# Substitutions in a minibinder against a Lactiplantibacillus sodium:proton antiporter

The starting design was a helical minibinder of 88 residues, and it had no reliably predicted position on its target, a sodium:proton antiporter from Lactiplantibacillus (the sequence may cover only one domain). All structures and binding effects here came from prediction, and none from experiment.

Target sequence: MGVNSMLSLGIRPGLIASHTIVINDALSYQIRLSKLRLGPDVYRLDIRATTTLGRLTVSHAHYHNFATAQQAFNHQRHQLESH

Starting design: NKKEKALMKFLKLDAMFLEIIKNNKLKSKKMKKELLATIIKFYKKLFEEFKKEIKKTEEEDEDEDEEEEEVMEFFQGSLAELIKLILA

Modelled complex:
Amino acid sequence: MGVNSMLSLGIRPGLIASHTIVINDALSYQIRLSKLRLGPDVYRLDIRATTTLGRLTVSHAHYHNFATAQQAFNHQRHQLESH
Amino acid sequence: NKKEKALMKFLKLDAMFLEIIKNNKLKSKKMKKELLATIIKFYKKLFEEFKKEIKKTEEEDEDEDEEEEEVMEFFQGSLAELIKLILA
Repeated sequence: MGVNSMLSLGIRPGLIASHTIVINDALSYQIRLSKLRLGPDVYRLDIRATTTLGRLTVSHAHYHNFATAQQAFNHQRHQLESH
Repeated sequence: NKKEKALMKFLKLDAMFLEIIKNNKLKSKKMKKELLATIIKFYKKLFEEFKKEIKKTEEEDEDEDEEEEEVMEFFQGSLAELIKLILA
């Protein structure tokens, strides 16, 4: 309860975190966590693939709690990083 | 014509890769990475083949850039869907 309240204080809209995972010469993934301007606590988690055919959004999700959004970011990062 | 032939080649490969992904349920992360790299390389080669056929036509005008962009967006959309399936 208290940790989530403290984490929701003053987060400005825009990119919060990103992490890039290089797969090979043809493919890398970028995981992005952003806060949107659409409401007081609206967060977006994106996965973008950078390929020789261009950059593509291949997954997205929305969250209404920063702690949940951050957990999802970390989970997705570990999923894409695991061997 | 040759442009249509290049696009038909793409459509056949897209359907083949979709079937491989749906039926085989890739069992290892290494196989997923290798398949994606292969798909991307094939799609890039086919797009370059399509670009060459555009330049060979005697219709060297502004419509070439529009057609190239539309086909690139089509290839990109198909690739994004294959990646979504592999990540799912």

Each candidate was built on the baseline, the best design up to that point, and compared with it.

## Candidate 1

K29Q + I40V + K84R was predicted to be harmful. Neither the start nor this variant, altered in helices 2 and 3, docked convincingly, so there were no contacts to explain the difference.

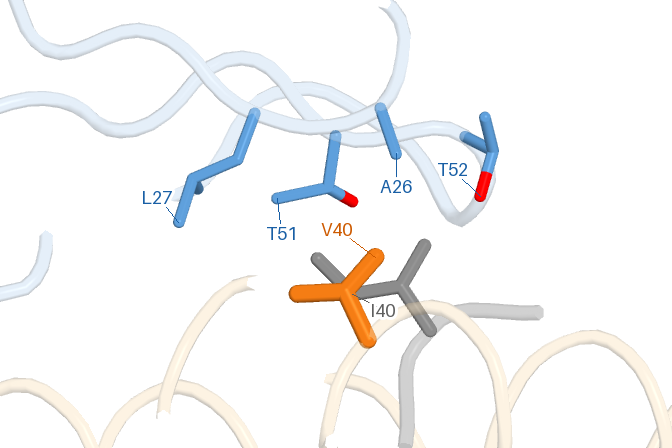
I40V near target Ala26, Leu27, Thr51 and Thr52, with the old side chain gray, the new one orange and target residues blue. Dashes in these pictures mark polar contacts in a single prediction; a bond that most other predictions lack is treated as absent in the text.

## Candidate 2

K33D made predicted binding much stronger and became the baseline. The binder now had a defined pose, with Asp33 in helix 2 against target Ile23. That nonpolar contact hardly explained the gain, though swapping a long cation for a short anion may have removed an obstacle to docking.

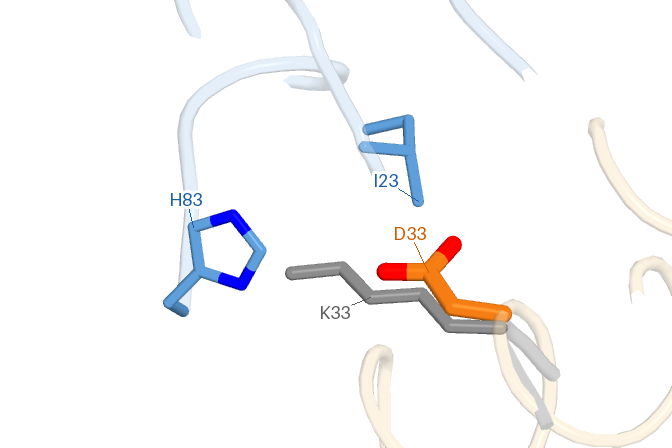
K33D with target Ile23 and His83.

## Candidate 3

Q76R underperformed in silico and was dropped. In helix 3, Gln76 had hydrogen-bonded to the backbone of target Leu53 and rested on target Leu56. Arginine kept both and added packing on Leu53, so the contacts did not explain the loss. Its charge may have suited these leucines poorly.

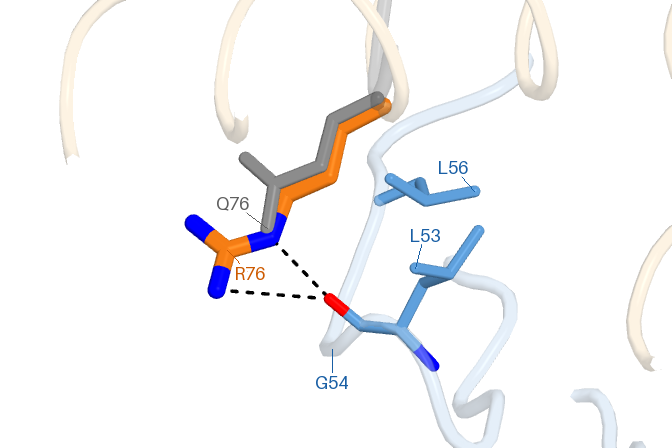
Q76R with target Leu53, Gly54 and Leu56.

## Candidate 4

M72L + I83V + K84I was expected to be a much weaker binder and was discarded. In helix 3, Met72 had touched target Leu53, while Ile83 and Lys84 had met target Val58. All the replacements were hydrophobic, yet the pose became uncertain, suggesting that shape and reach also mattered.

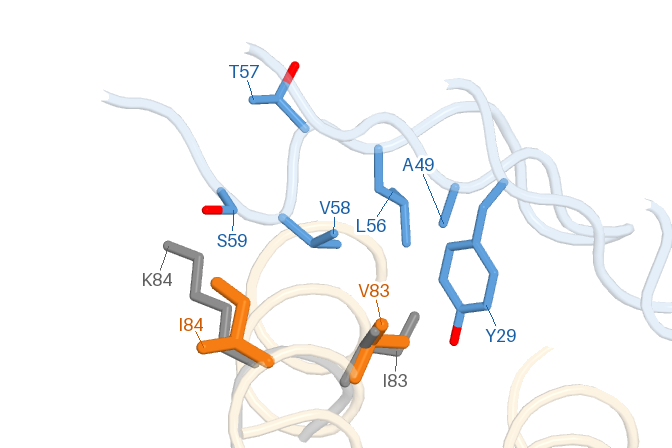
I83V and K84I laid onto the earlier design's pose, near target Tyr29, Leu56 and Val58.

## Candidate 5

K29Q + K41R + K45S was predicted to be helpful, and these helix 2 substitutions were carried forward. Lys41 had lacked a steady partner, whereas Arg41 formed a salt bridge with target Asp25, a plausible source of the gain. Lys29 had touched target Leu80, Ser82 and His83, of which Gln29 retained only His83. Binder position 45 stayed off the interface.

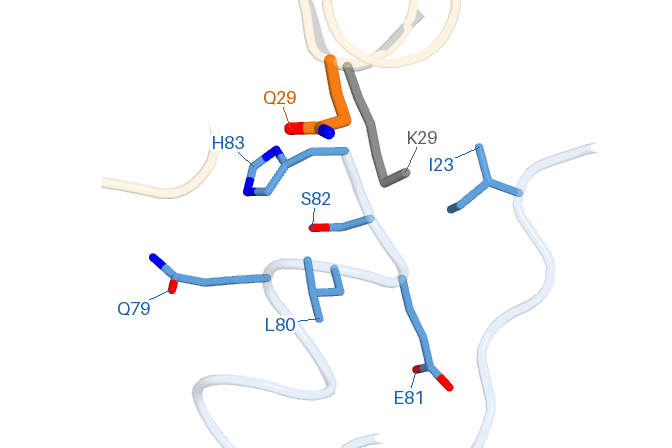
K29Q with target Leu80, Ser82 and His83.

## Candidate 6

With F75W + A80L + I83F, predicted binding was far weaker, and the baseline stood. In helix 3, Phe75 had grazed target Leu53, Ala80 had sat on target Leu56, and Ile83 on target Tyr29 and Val58. Enlarging all three left no dependable pose, possibly through crowding.

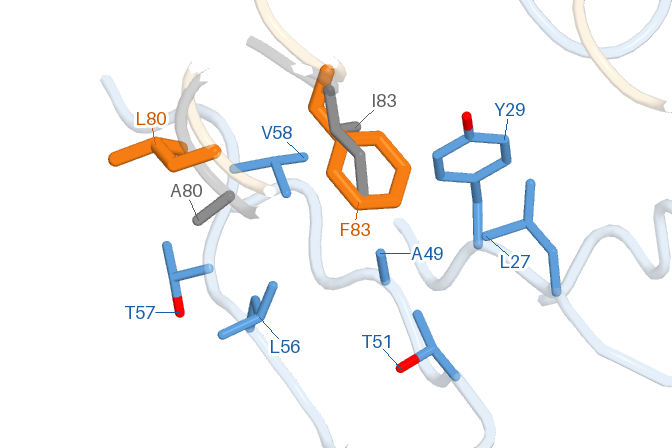
I83F and A80L near target Tyr29, Leu56 and Val58.

## Candidate 7

Q29S + L79Q underperformed badly in silico and was rejected. Gln29 in helix 2 had contacted target His83, and Leu79 in helix 3 had nestled among target Thr51, Leu53 and Leu56. The variant did not dock reliably. A polar amide in that largely nonpolar patch was a likely cause, although the serine could have contributed.

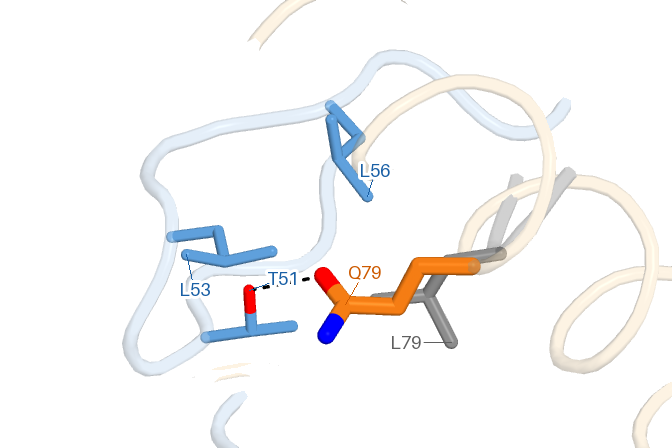
L79Q with target Thr51, Leu53 and Leu56.

## Candidate 8

A37T + I40V + T57A outperformed the baseline in silico and replaced it. All three lay in helix 2. Ala37 had only brushed target Asn24 and Ala26, but Thr37 offered a hydroxyl and hydrogen-bonded to Asn24. The smaller Val40 kept target Thr51 while giving up Ala26 and Leu27, and binder position 57 had no steady contact in either form.

Elsewhere, binder Asp33 gained packing and a hydrogen bond with target Tyr29, and binder Gln29 moved from target His83 to Leu80. The new hydrogen bonds may have outweighed the lost packing.

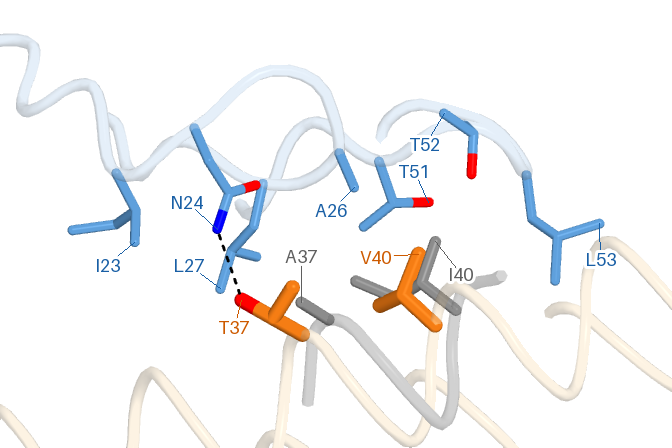
I40V and A37T near target Asn24, Ala26, Leu27 and Thr51.

## Candidate 9

R41K + I83L + L87Y was predicted to be very harmful and was not kept. Lys41 in helix 2 preserved the salt bridge to target Asp25. In helix 3, Leu83 traded target Ala49 for Leu56, and Tyr87 traded target Leu80 for Val58 while hydrogen-bonding to target Tyr29. However, binder Leu36, Lys44 and Phe47 each lost an interaction, hinting that the local gains had unseated helix 2.

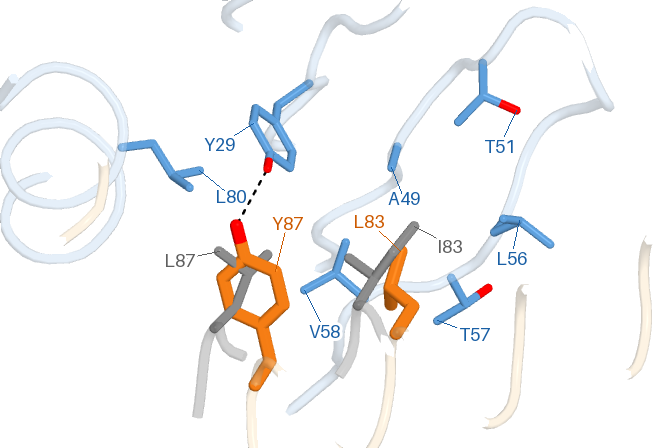
I83L and L87Y near target Tyr29, Ala49, Val58 and Leu80.

## Candidate 10

R41W + K44L was expected to bind much more weakly and was set aside. In helix 2, Trp41 lay on target Ala26 and Thr52 but gave up the salt bridge to Asp25. Lys44 had hydrogen-bonded to the backbone of target Thr52, which a leucine side chain cannot do, and Leu44 only skimmed Thr52 and Leu53. These target loops seemed to favor polar partners here.

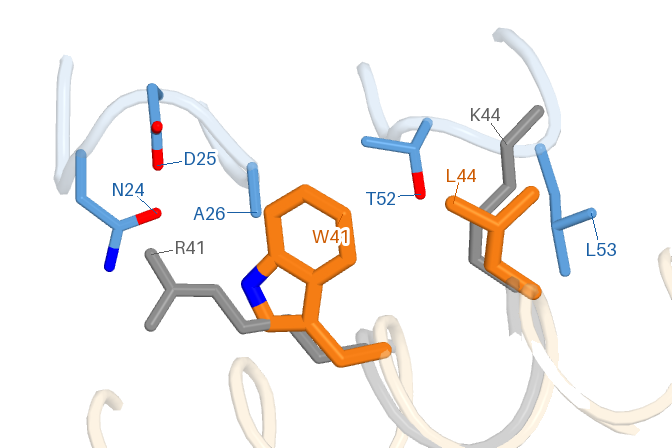
R41W and K44L near target Asp25, Ala26, Thr52 and Leu53.

## Candidate 11

Predicted binding fell sharply with D33P + R41K + A80R, so the baseline was retained. In helix 2, Pro33 touched target His83 instead of Ile23 and Tyr29, and this time Lys41 missed target Asp25. In helix 3, Arg80 met target Val58 where alanine had met Leu56. Proline lacks a backbone NH and may have distorted its helix, but its effect was not isolated.

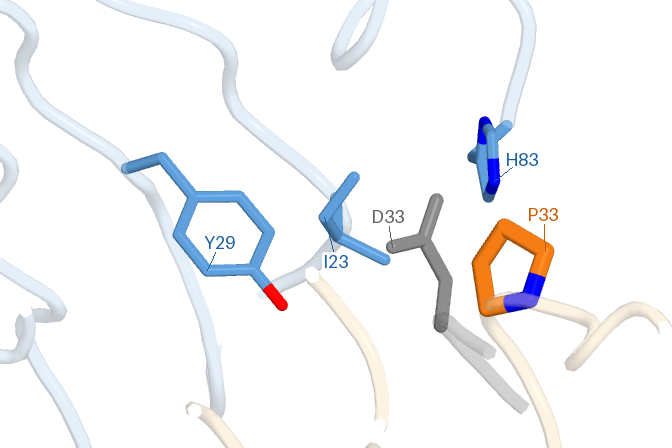
D33P with target Ile23, Tyr29 and His83.

## Candidate 12

A80V was predicted to be harmless, but offered no advantage and was not adopted. Like alanine, valine at this helix 3 site rested on target Leu56. Binder Lys84 gained target Val58, while binder Leu79 and Ile83 lost target Thr51 and Ala49, respectively, in an apparently even exchange.

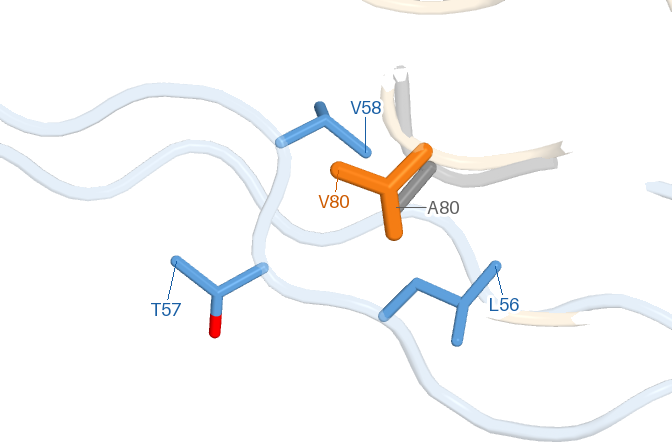
A80V with target Leu56, Thr57 and Val58.

## Candidate 13

D63K weakened predicted binding and was dropped. This binder loop position had no steady target contact with either charge. Binder Gln29 and Asp33 picked up target His83, and binder Ile83 lost target Ala49, but these distant shifts gave no clear explanation.

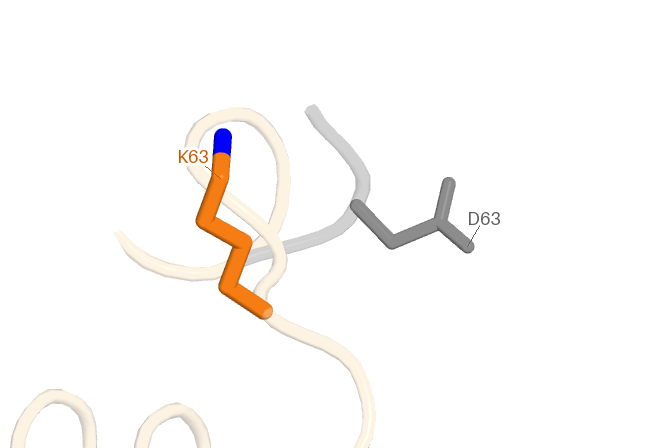
D63K, with the old binder laid onto the new pose and no target residue close enough to draw.

## Candidate 14

Q29R + Q76M + K84R fell far short of the baseline in silico and was discarded. Arg29 in helix 2 added hydrogen bonds to the backbone of target Leu80 and Ser82. In helix 3, Arg84 sat more firmly on target Val58, and Met76 spread from target Leu53 to Leu56 but lost glutamine's backbone hydrogen bond. Binder Asp33 and Leu36 also left target Tyr29. Broader contact by the new side chains apparently did not compensate.

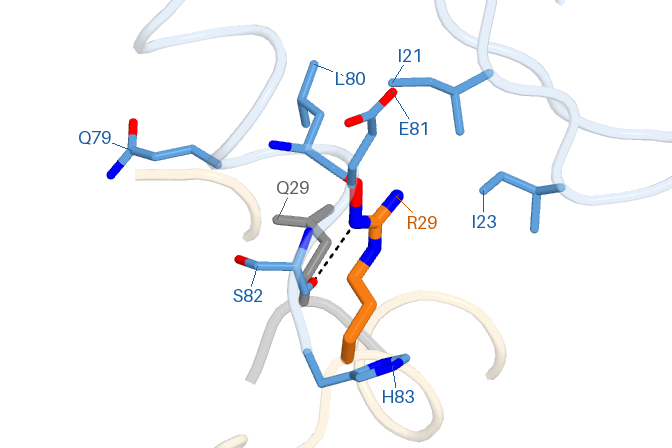
Q29R near target Leu80, Ser82 and His83.

## Candidate 15

D33V was predicted to be strongly harmful and was rejected. Valine kept this helix 2 site on target Ile23 but lost the packing and hydrogen bond with target Tyr29, and binder Leu36 lost Tyr29 too. Since aspartate had also beaten lysine, a short, acidic side chain seemed to suit the position, despite its hydrophobic neighbor.

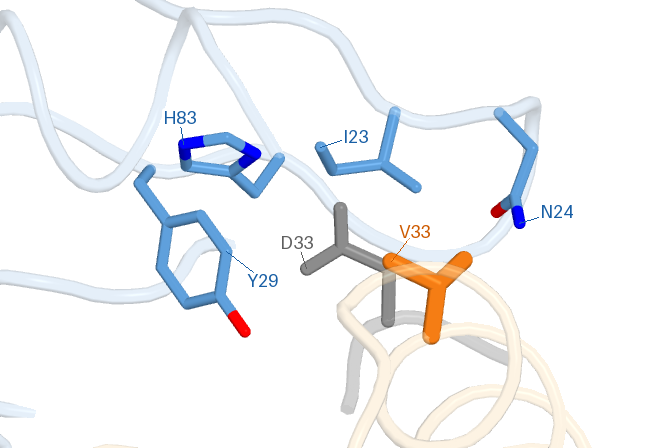
D33V with target Ile23, Asn24, Tyr29 and His83.

## Candidate 16

Q29T + L36Y + F47S was expected to be a far weaker binder, and the baseline stayed. Along helix 2, Gln29, Leu36 and Phe47 had touched target Leu80, Tyr29 and Leu53, respectively. No trustworthy pose remained. Extra bulk at position 36 or the loss of the ring at 47 could have been responsible, as could the shorter threonine.

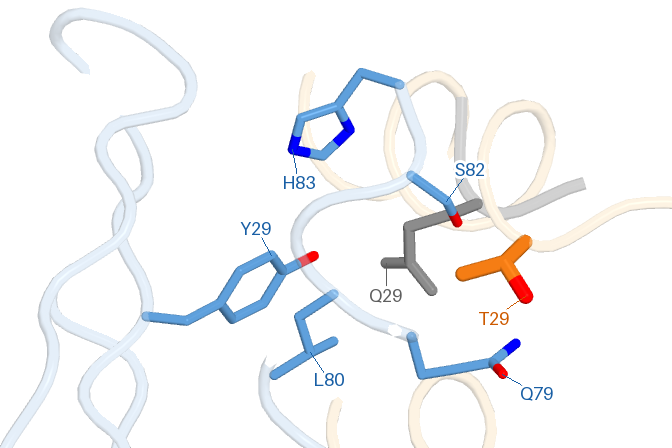
Q29T laid onto the earlier design's pose, near target Leu80, Ser82 and His83.

## Candidate 17

M72R + I83V + L87D severely underperformed in silico and was not kept. In helix 3, Met72 had covered target Leu53, Ile83 had met target Ala49 and Val58, and Leu87 had met target Tyr29 and Leu80. Placing charges on these nonpolar surfaces while shortening Ile83 plausibly explained why docking became uncertain.

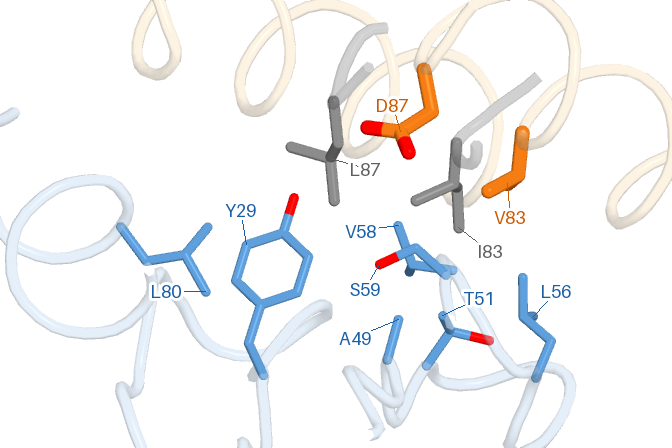
I83V and L87D near target Tyr29, Ala49, Val58 and Leu80.

## Candidate 18

N24K + L36A strengthened predicted binding and became the baseline. Binder loop position 24 had no steady contact before or after. In helix 2, Leu36 had leaned on target Tyr29, whereas Ala36 only grazed Tyr29 and Leu27. Binder Ile83 moved from target Ala49 to Tyr29, and binder Lys84 gained target Val58, so the smaller residue may have let helix 3 settle.

Binder Asp33 lost its packing and hydrogen bond with target Tyr29. Those contacts, like that of Leu36, were therefore dispensable here and probably did not fully explain the earlier losses.

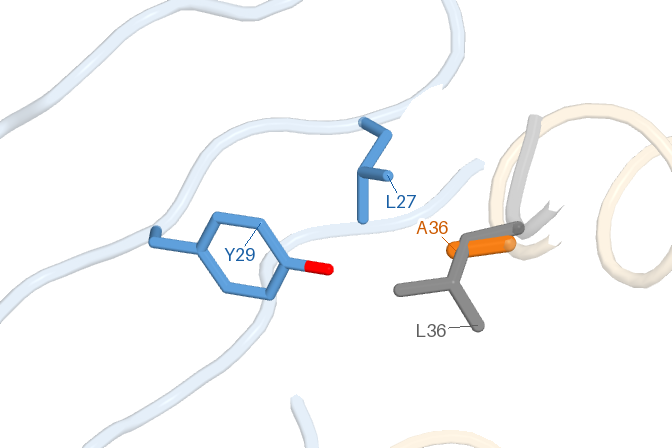
L36A with target Leu27 and Tyr29.

## Candidate 19

M72K left predicted binding essentially unchanged and was not adopted. Met72 in helix 3 had rested on target Leu53, which lysine only brushed, suggesting that this contact contributed little.

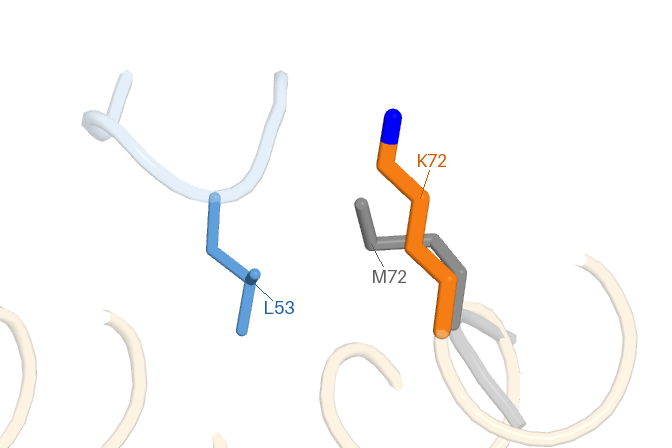
M72K with target Leu53.

## What the predictions favor against this target

The best design was candidate 18, carrying N24K + K29Q + K33D + L36A + A37T + I40V + K41R + K45S + T57A. It had a confidently modelled interface and far stronger predicted binding than the start.

Final design: NKKEKALMKFLKLDAMFLEIIKNKKLKSQKMKDELATTIVRFYKSLFEEFKKEIKKAEEEDEDEDEEEEEVMEFFQGSLAELIKLILA

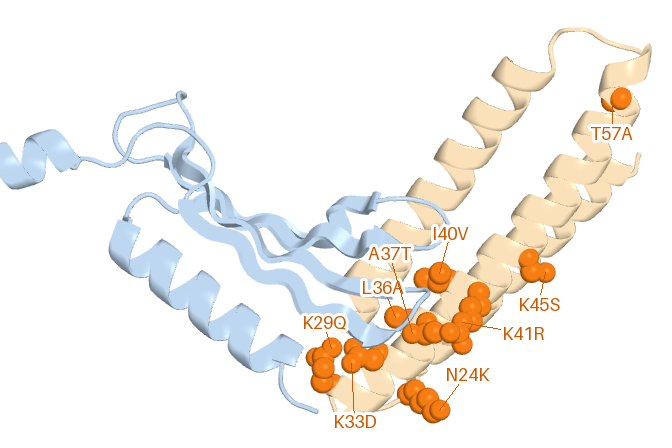
The whole final complex, with the target pale blue, the binder pale orange and side chains that differ from the start as orange spheres.

The predictions favored a hydrophobic center of modest bulk. Binder Leu79 lay on target Thr51, Leu53 and Leu56, with Val40, Phe47, Phe75 and Ala80 around the same patch. Binder Ile83 and Leu87 covered target Tyr29, and Ile83 and Lys84 met target Val58. Binder position 80 accepted alanine or valine, and position 72 methionine or lysine.

Around that center, the favored binder residues were polar: Thr37 for target Asn24, Arg41 for target Asp25, Lys44 and Gln76 for the backbone of target Thr52 and Leu53, and Gln29 beside target Leu80 and Ser82. Binder Asp33, next to target Ile23, had the clearest individual support, although its contacts did not reveal why.

The predictions argued against lysine or valine at binder position 33, arginine at 76 and lysine at 63. Less certainly, because these came in combinations, they disfavored replacing Ile83, making Leu79 or Leu87 polar, enlarging several central residues together, and exchanging the polar anchors for hydrophobic side chains. Added contacts alone did not reliably improve predicted binding.